Substitutions in a minibinder against a GPP34 family phosphoprotein

The target was a GPP34 family phosphoprotein from Actinomycetes.

Target sequence: MSTAEDFLLLVTDPDSGRARVGSMKSDAVFGGAILFDLVAAGRLALDAAGRKPRVVVVDYARVDDPVVQAAFERVRNRGRQTPQSTVTQLGKKARQHLYAALTAKGSVRPRHEKALGLFPLTRHDILDTGRRDNLLARVRAVLLLDQPADAETGPLVGLLAAADLTTLFVDKADRKKAKARAKIVAEGDWASEGVRDAIQAAQGAMTAAIVGASIVGTAGG

Starting binder sequence: SKEEQIADLLEVADEVAKNYQKYIVKKLKKNGGSSPELDKLYEYIFDPDDEDDDDDDDGPYAIKSDADYIRNMREILDALEAVLNSN

Backbone model:
Amino acid sequence: MSTAEDFLLLVTDPDSGRARVGSMKSDAVFGGAILFDLVAAGRLALDAAGRKPRVVVVDYARVDDPVVQAAFERVRNRGRQTPQSTVTQLGKKARQHLYAALTAKGSVRPRHEKALGLFPLTRHDILDTGRRDNLLARVRAVLLLDQPADAETGPLVGLLAAADLTTLFVDKADRKKAKARAKIVAEGDWASEGVRDAIQAAQGAMTAAIVGASIVGTAGG
Amino acid sequence: SKEEQIADLLEVADEVAKNYQKYIVKKLKKNGGSSPELDKLYEYIFDPDDEDDDDDDDGPYAIKSDADYIRNMREILDALEAVLNSN
Repeated sequence: MSTAEDFLLLVTDPDSGRARVGSMKSDAVFGGAILFDLVAAGRLALDAAGRKPRVVVVDYARVDDPVVQAAFERVRNRGRQTPQSTVTQLGKKARQHLYAALTAKGSVRPRHEKALGLFPLTRHDILDTGRRDNLLARVRAVLLLDQPADAETGPLVGLLAAADLTTLFVDKADRKKAKARAKIVAEGDWASEGVRDAIQAAQGAMTAAIVGASIVGTAGG
Repeated sequence: SKEEQIADLLEVADEVAKNYQKYIVKKLKKNGGSSPELDKLYEYIFDPDDEDDDDDDDGPYAIKSDADYIRNMREILDALEAVLNSN
């Protein structure tokens, strides 16, 4: 299970089957998650030489995860790109491809519905409830009980912070605490240098891509 | 529940808005629009290495015209109004 797959599993609501990431930021969010996977795997790196950071390929080798590999192939030969550009390319249809991979693994099942009997929507029933519930409990413990982040929870907390989604998992009274904790975890002092670099690359790139998508939406109206 | 119905309608509205963004950027490009910002945004939305990428999804919220957008938003707003006025 890639971090991007675990992240999608985590943000899928077990009752409604809704992905709790809005359509407008979905590509940026899941592109950022895939960027994390590729940096952590040593394929991409953020080159901060000079004033304008760029994403570079440091190893062309194939990765095992089919969704991450297919996304890597779309960016692998494009030269040095901005983090925003990279995340947008990685994130193209990423939610659909990640759900298809989770479906193929038996972790979720698609369910086609019509909201109010009128509006077709696709939901995903969670089949691997054990993994999702375990991830959620551990992420909540990091956010609310000061449990140390580890190699599995730390990246998920970092991605939640970057996507502004920490509030999905905490009560209103705990939101300030959880946001502050997630910011500390996302600094990556608990992590190896490679994992810290991956979190920081994903956060910066995801934020820039979300802002870019919002600007076009308003200009188009 | 009422809350679930509102959440579903907002999700539909988000999908319509995303597809209208794609339509607008494609239309501006085809009408001879050319700027560094527009060209970069077109590449973000449409992968130049994927020829099938110029085919918009044929899903229920595909937007091929301004009229498609207006029709979808009118239906969504009518449904939202009905939900908000229900007990």

All structures and binding outcomes described here were computed, and none was measured in an experiment.

The first design carried E4L in helix 1 of the binder, where Glu4 only grazed the target's Ser16. Predicted binding came out level with the starting sequence, which remained the running best. Leu4 found no lasting partner, although the backbone of the binder's Tyr44 gained a hydrogen bond to target Thr88. A hydrophobic side chain probably had little to bury at this edge of the interface.

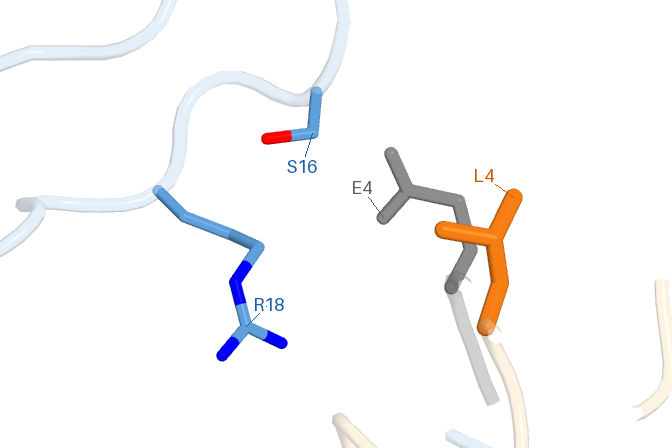
E4L is shown with target Ser16 and Arg18, with the old side chain in gray, the new one in orange and the target's residues in blue. Throughout, dashed lines are the polar contacts of just the one model drawn; the description keeps to bonds found in a majority of the models.

The next substitution was I45F in helix 2, where Ile45 had no consistent contact with the target. The predicted strength of binding grew, and this design became the running best. Phe45 rested against target Met24, and its backbone hydrogen-bonded to target Lys92. The binder's Tyr44 gained contact with target Met24 and Ala213, and its Asp14 bonded to target Ser23, while its Lys18 lost a salt bridge to target Asp27. The larger ring likely reached a nonpolar surface that isoleucine could not.

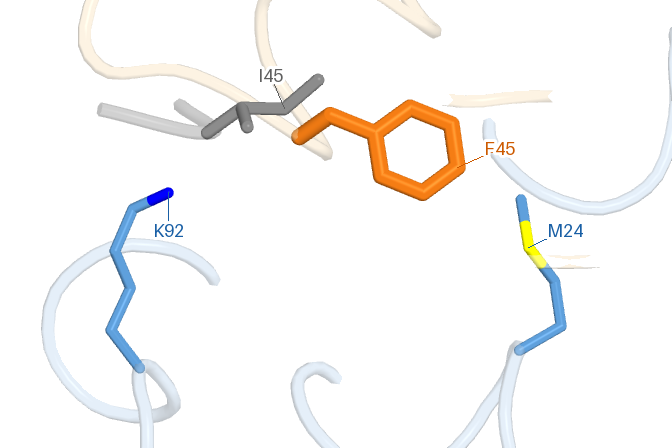
I45F is shown with target Met24 and Lys92.

With Phe45 carried forward, D14E and Q21N were made together in helix 1. Asp14 had hydrogen-bonded to target Ser23, and Gln21 had brushed target Met24, Val216 and Gly217. The pair left the predicted interaction about where it was and was not kept. Glu14 lay against target Gly22 and Ser23 and bonded to the backbone of Ser23 and Met24, while Asn21 remained peripheral. Both substitutions altered length but preserved the functional group, which may explain the tolerance.

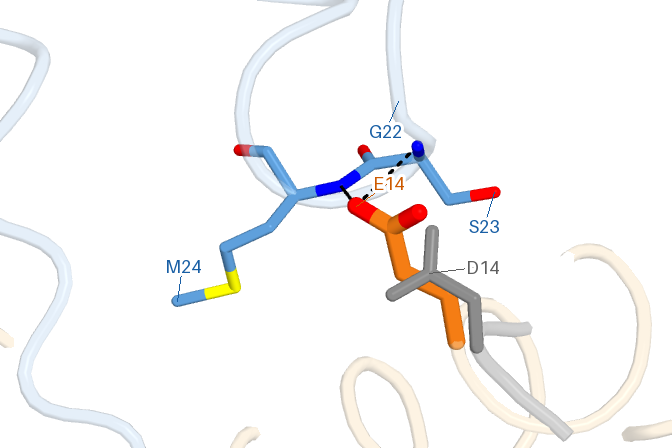
D14E is shown with target Gly22, Ser23 and Met24.

E75Q altered helix 3, where Glu75 leaned on target Phe119. Modeled against the target, the variant showed essentially no change in affinity, so the running best stood. Gln75 met the same ring, suggesting that this contact depended on the body of the side chain more than on its charge.

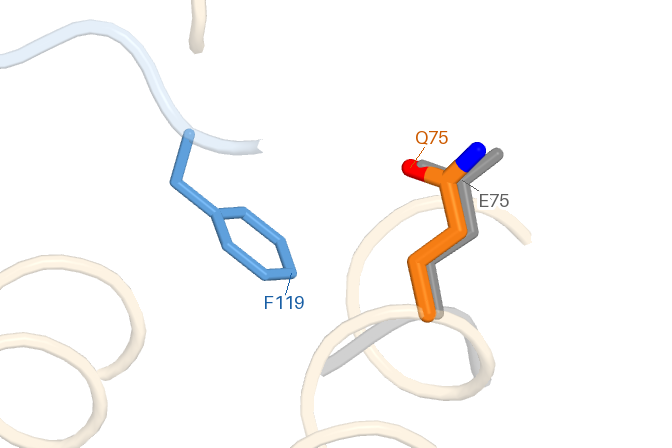
E75Q is shown with target Phe119.

Another design combined A7G in helix 1 with Y44F in helix 2. Ala7 had lightly touched target Arg18. Tyr44 had hydrogen-bonded to the backbone of target Met24 and nestled among Met24, Asp27, Thr88, Ala209 and Ala213. The modeled complex suggested that the pair loosened binding, and it was dropped. Gly7 made a backbone hydrogen bond to target Arg18, but Phe44 retained only Met24 and Ala213, and the binder's Asp14 lost a hydrogen bond to target Ser23. Glycine may have destabilized the helix, or the missing tyrosine hydroxyl may have mattered; this design could not separate the two.

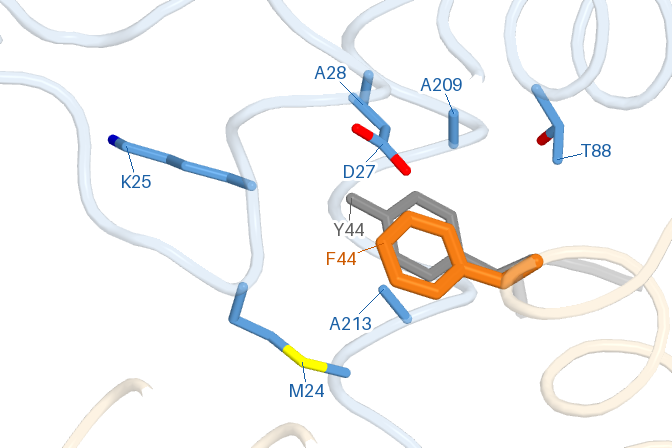
Y44F is shown with target Met24, Lys25, Asp27, Ala28, Thr88, Ala209 and Ala213.

E11D shortened Glu11, a helix 1 residue that formed salt bridges with target Arg18 and Arg123. The predicted complex appeared about as stable as the running best, which was retained. Asp11 preserved those bridges, though the binder's Asp8 lost its own to Arg18. Either acid seemed able to reach this basic patch.

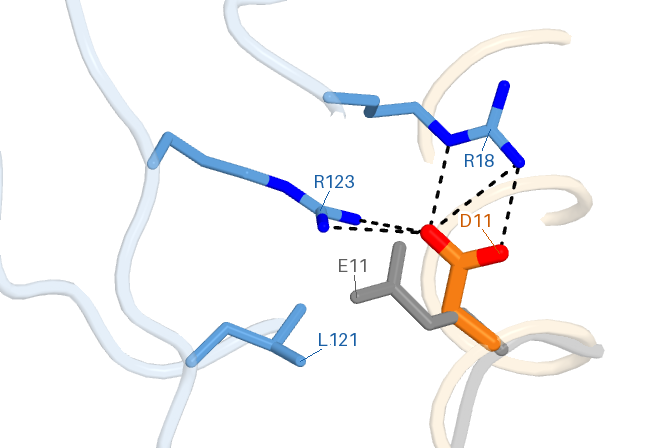
E11D is shown with target Arg18, Leu121 and Arg123.

L9E and L41K came next. Leu9 in helix 1 had sat against target Leu116 and Phe119, and Leu41 in helix 2 against target Ala213 and Val216. The result was a large loss of predicted binding relative to the running best, and both leucines stayed. Glu9 hydrogen-bonded to the backbone of target Leu116, while Lys41 had no stable partner. The binder shifted, picking up contacts elsewhere but losing those between its Asp14 and target Ser23. Placing charges against nonpolar surfaces was the likely cause, although the share of each substitution was unknown.

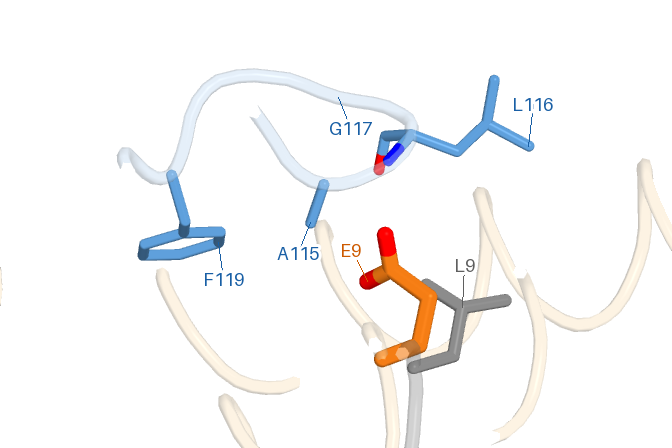
L9E is shown with target Ala115, Leu116, Gly117 and Phe119.

K18E reversed a charge in helix 1, where Lys18 lay along target Ser23 and Met24. The computed strength of binding shrank, and the substitution was discarded. Glu18 made no persistent contact, and the binder moved. Its Asp14 and Glu15 lost hydrogen bonds to target Ser23, while its Tyr44 and Asp50 found new polar contacts. Lysine's long hydrocarbon stem probably suited Met24, and glutamate may also have been repelled by the target's nearby Asp27.

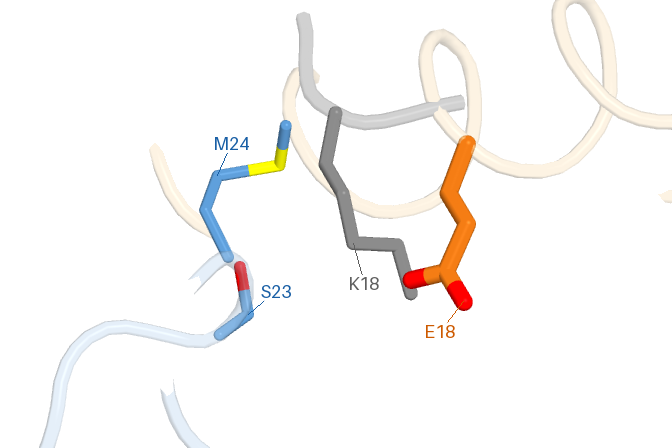
K18E is shown with target Ser23 and Met24.

K40T replaced Lys40 in helix 2, which touched target Gly212 and bonded through its backbone to target Gln84. The substitution had little effect on the predicted interaction and was not adopted. Thr40 merely skimmed Gln84, so the lysine's contacts had probably contributed little.

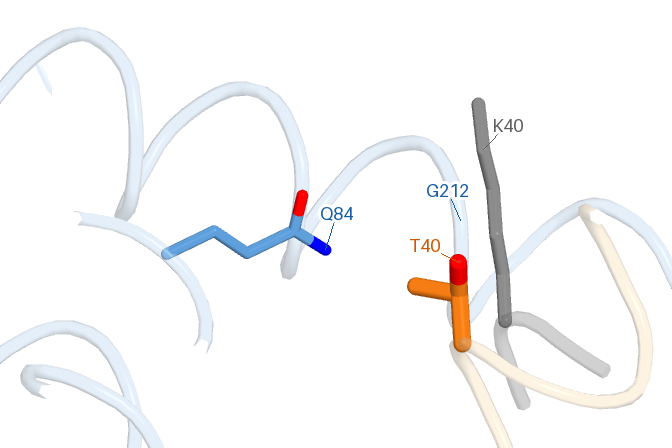
K40T is shown with target Gln84 and Gly212.

D47E lay in the binder's acidic loop, where Asp47 formed a salt bridge with target Arg78. This variant registered no real change in predicted affinity, and Asp47 stayed. Glu47 bridged to target Arg74 as well as Arg78 and touched Gln89 and Lys92. The added contacts brought no evident benefit, perhaps because exposed charges on a flexible loop must give up water and mobility to pair.

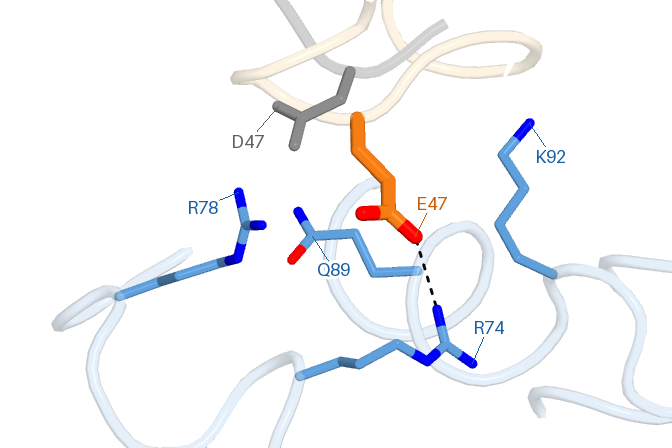
D47E is shown with target Arg74, Arg78, Gln89 and Lys92.

Q21F was then paired with Y44F. Gln21 had been at the fringe of target Met24, Val216 and Gly217, while Tyr44 had bonded to the Met24 backbone and contacted the surrounding residues. The model suggested that binding was about unchanged, and neither substitution was kept. Phe21 remained marginal. Phe44 fitted against target Met24, Ala209 and Ala213, with a backbone hydrogen bond to Thr88. The hydroxyl thus seemed dispensable here, which cast suspicion on A7G in the earlier pairing, unless Phe21 was compensating.

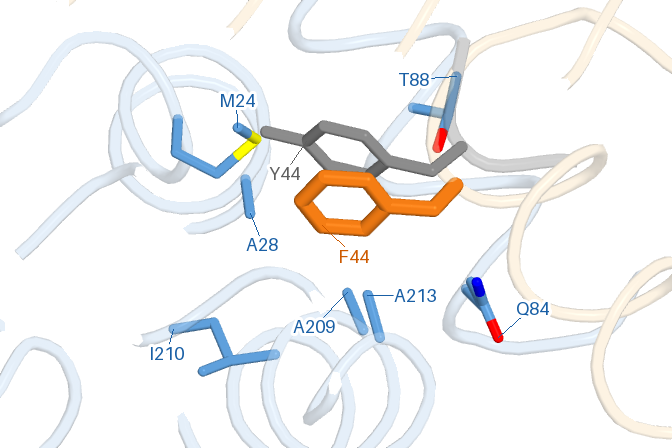
Y44F is shown with target Met24, Ala28, Gln84, Thr88, Ala209, Ile210 and Ala213.

The following design joined D8Y in helix 1 with Y61M in the loop. Asp8 had formed salt bridges with target Arg18 and Arg123 and touched Ala115 and Leu121. Tyr61 had rested on target Phe119 and hydrogen-bonded to the Pro120 backbone. Carrying both substitutions, the modeled complex appeared far less stable than the running best, and the design was set aside. The binder could not be placed reliably, so no new contacts could be read. Losing the acid beside the arginines, the ring beside Phe119, or both could have been responsible.

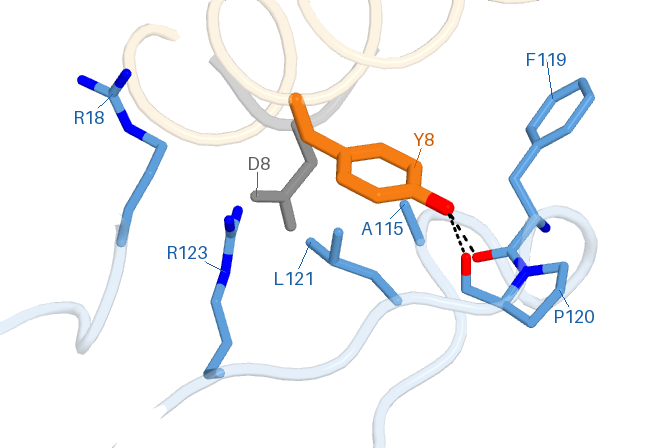
D8Y is shown with target Arg18, Ala115, Phe119, Pro120, Leu121 and Arg123.

A7K and Q21N changed two helix 1 residues with only glancing contacts, Ala7 to target Arg18 and Gln21 to target Met24, Val216 and Gly217. The result was a gain in predicted binding, and both joined Phe45 in the running best. Lys7 lay against Arg18 despite their like charges, and Asn21 settled on Val216. The binder's Glu4 gained a salt bridge to Arg18, and its Tyr20 and Leu41 reached target Val216 and Gly212, respectively, while its Asp53 lost a bridge to target Lys92. Closer seating along helix 1 may explain the gain. Q21N had brought none alongside D14E, but neither of the present substitutions was tested alone.

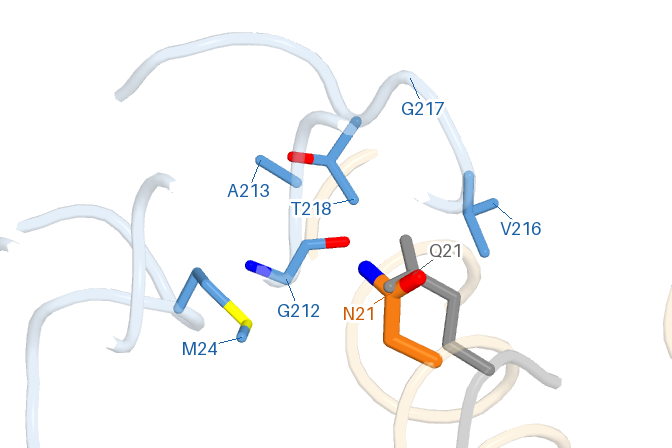
Q21N is shown with target Met24, Gly212, Ala213, Val216, Gly217 and Thr218.

On that background, V12E was combined with P60V. Val12 in helix 1 had been tucked against target Phe119 and Leu121, and Pro60 in the loop against target Pro120. The predicted strength of binding fell sharply, and the running best stood. No dependable arrangement of the complex emerged. A carboxylate would plausibly be costly to bury against this hydrophobic strand, though replacing the rigid proline might also have disturbed the loop.

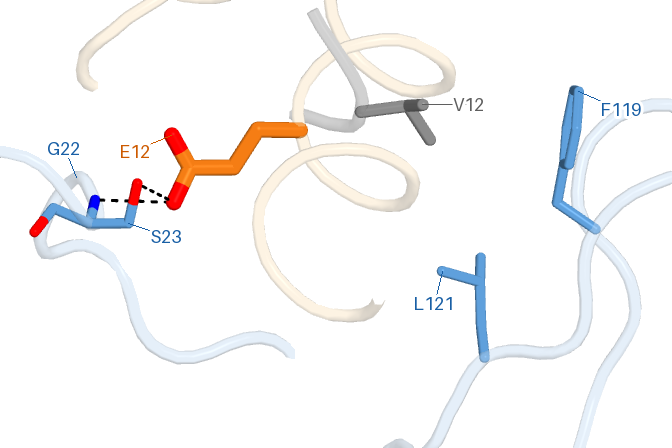
V12E is shown with target Gly22, Ser23, Phe119 and Leu121.

F46V changed the loop just after helix 2, where Phe46 made faint contact with target Lys92. The substitution strengthened the predicted interaction and was carried into the running best. The Val46 backbone hydrogen-bonded to Lys92. The binder's Asp14 traded a hydrogen bond to target Ser23 for contacts with Gly22 and the Met24 backbone, and its Leu41 replaced its Tyr20 against target Val216. Since valine's own bond came from the backbone, the contacts did not readily explain the gain; an effect on loop shape was one possibility.

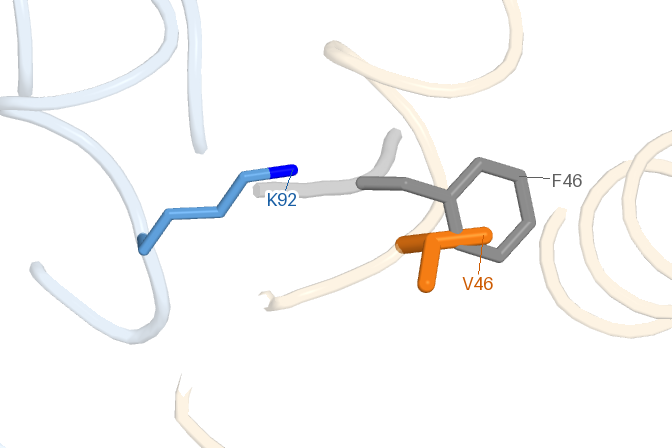
F46V is shown with target Lys92.

The best design overall carried A7K, Q21N, I45F and F46V. It was predicted to bind far better than the starting sequence, and its interface was modeled with confidence.

Final binder sequence: SKEEQIKDLLEVADEVAKNYNKYIVKKLKKNGGSSPELDKLYEYFVDPDDEDDDDDDDGPYAIKSDADYIRNMREILDALEAVLNSN

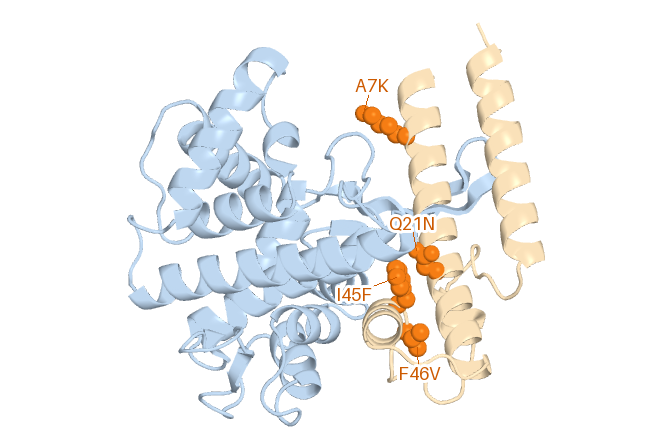
The whole final complex is shown with the target in pale blue, the binder in pale orange and the side chains that differ from the start as orange spheres.

The predictions favored a binder that covered the target's Leu116, Phe119, Pro120 and Leu121 with nonpolar and aromatic side chains, supplied by Leu9, Val12, Pro60 and Tyr61 with support from Ile76 and Ala79. Beside that patch, the target's Arg18 and Arg123 were met by acids at binder positions 8 and 11, with either Asp or Glu serving at 11. Around target Ser23 and Met24, the favored designs had an acid at binder position 14 for hydrogen bonding and lysine rather than glutamate at 18. The target's Met24, Ala213 and Val216 were matched by the binder's Leu41, an aromatic ring at 44 and phenylalanine in preference to isoleucine at 45. Valine was favored at binder position 46, as were Lys7 and Asn21 taken together, while positions 4, 40, 47 and 75 tolerated the substitutions tried.

The predictions disfavored charge reversal at binder position 18 and the designs that put charges into hydrophobic contacts at 9, 12 or 41. They also disfavored replacing Asp8 and Tyr61 together, and glycine at 7 combined with phenylalanine at 44. Apart from K18E, these losses came from paired substitutions, so they argued more firmly against each combination than against either of its members.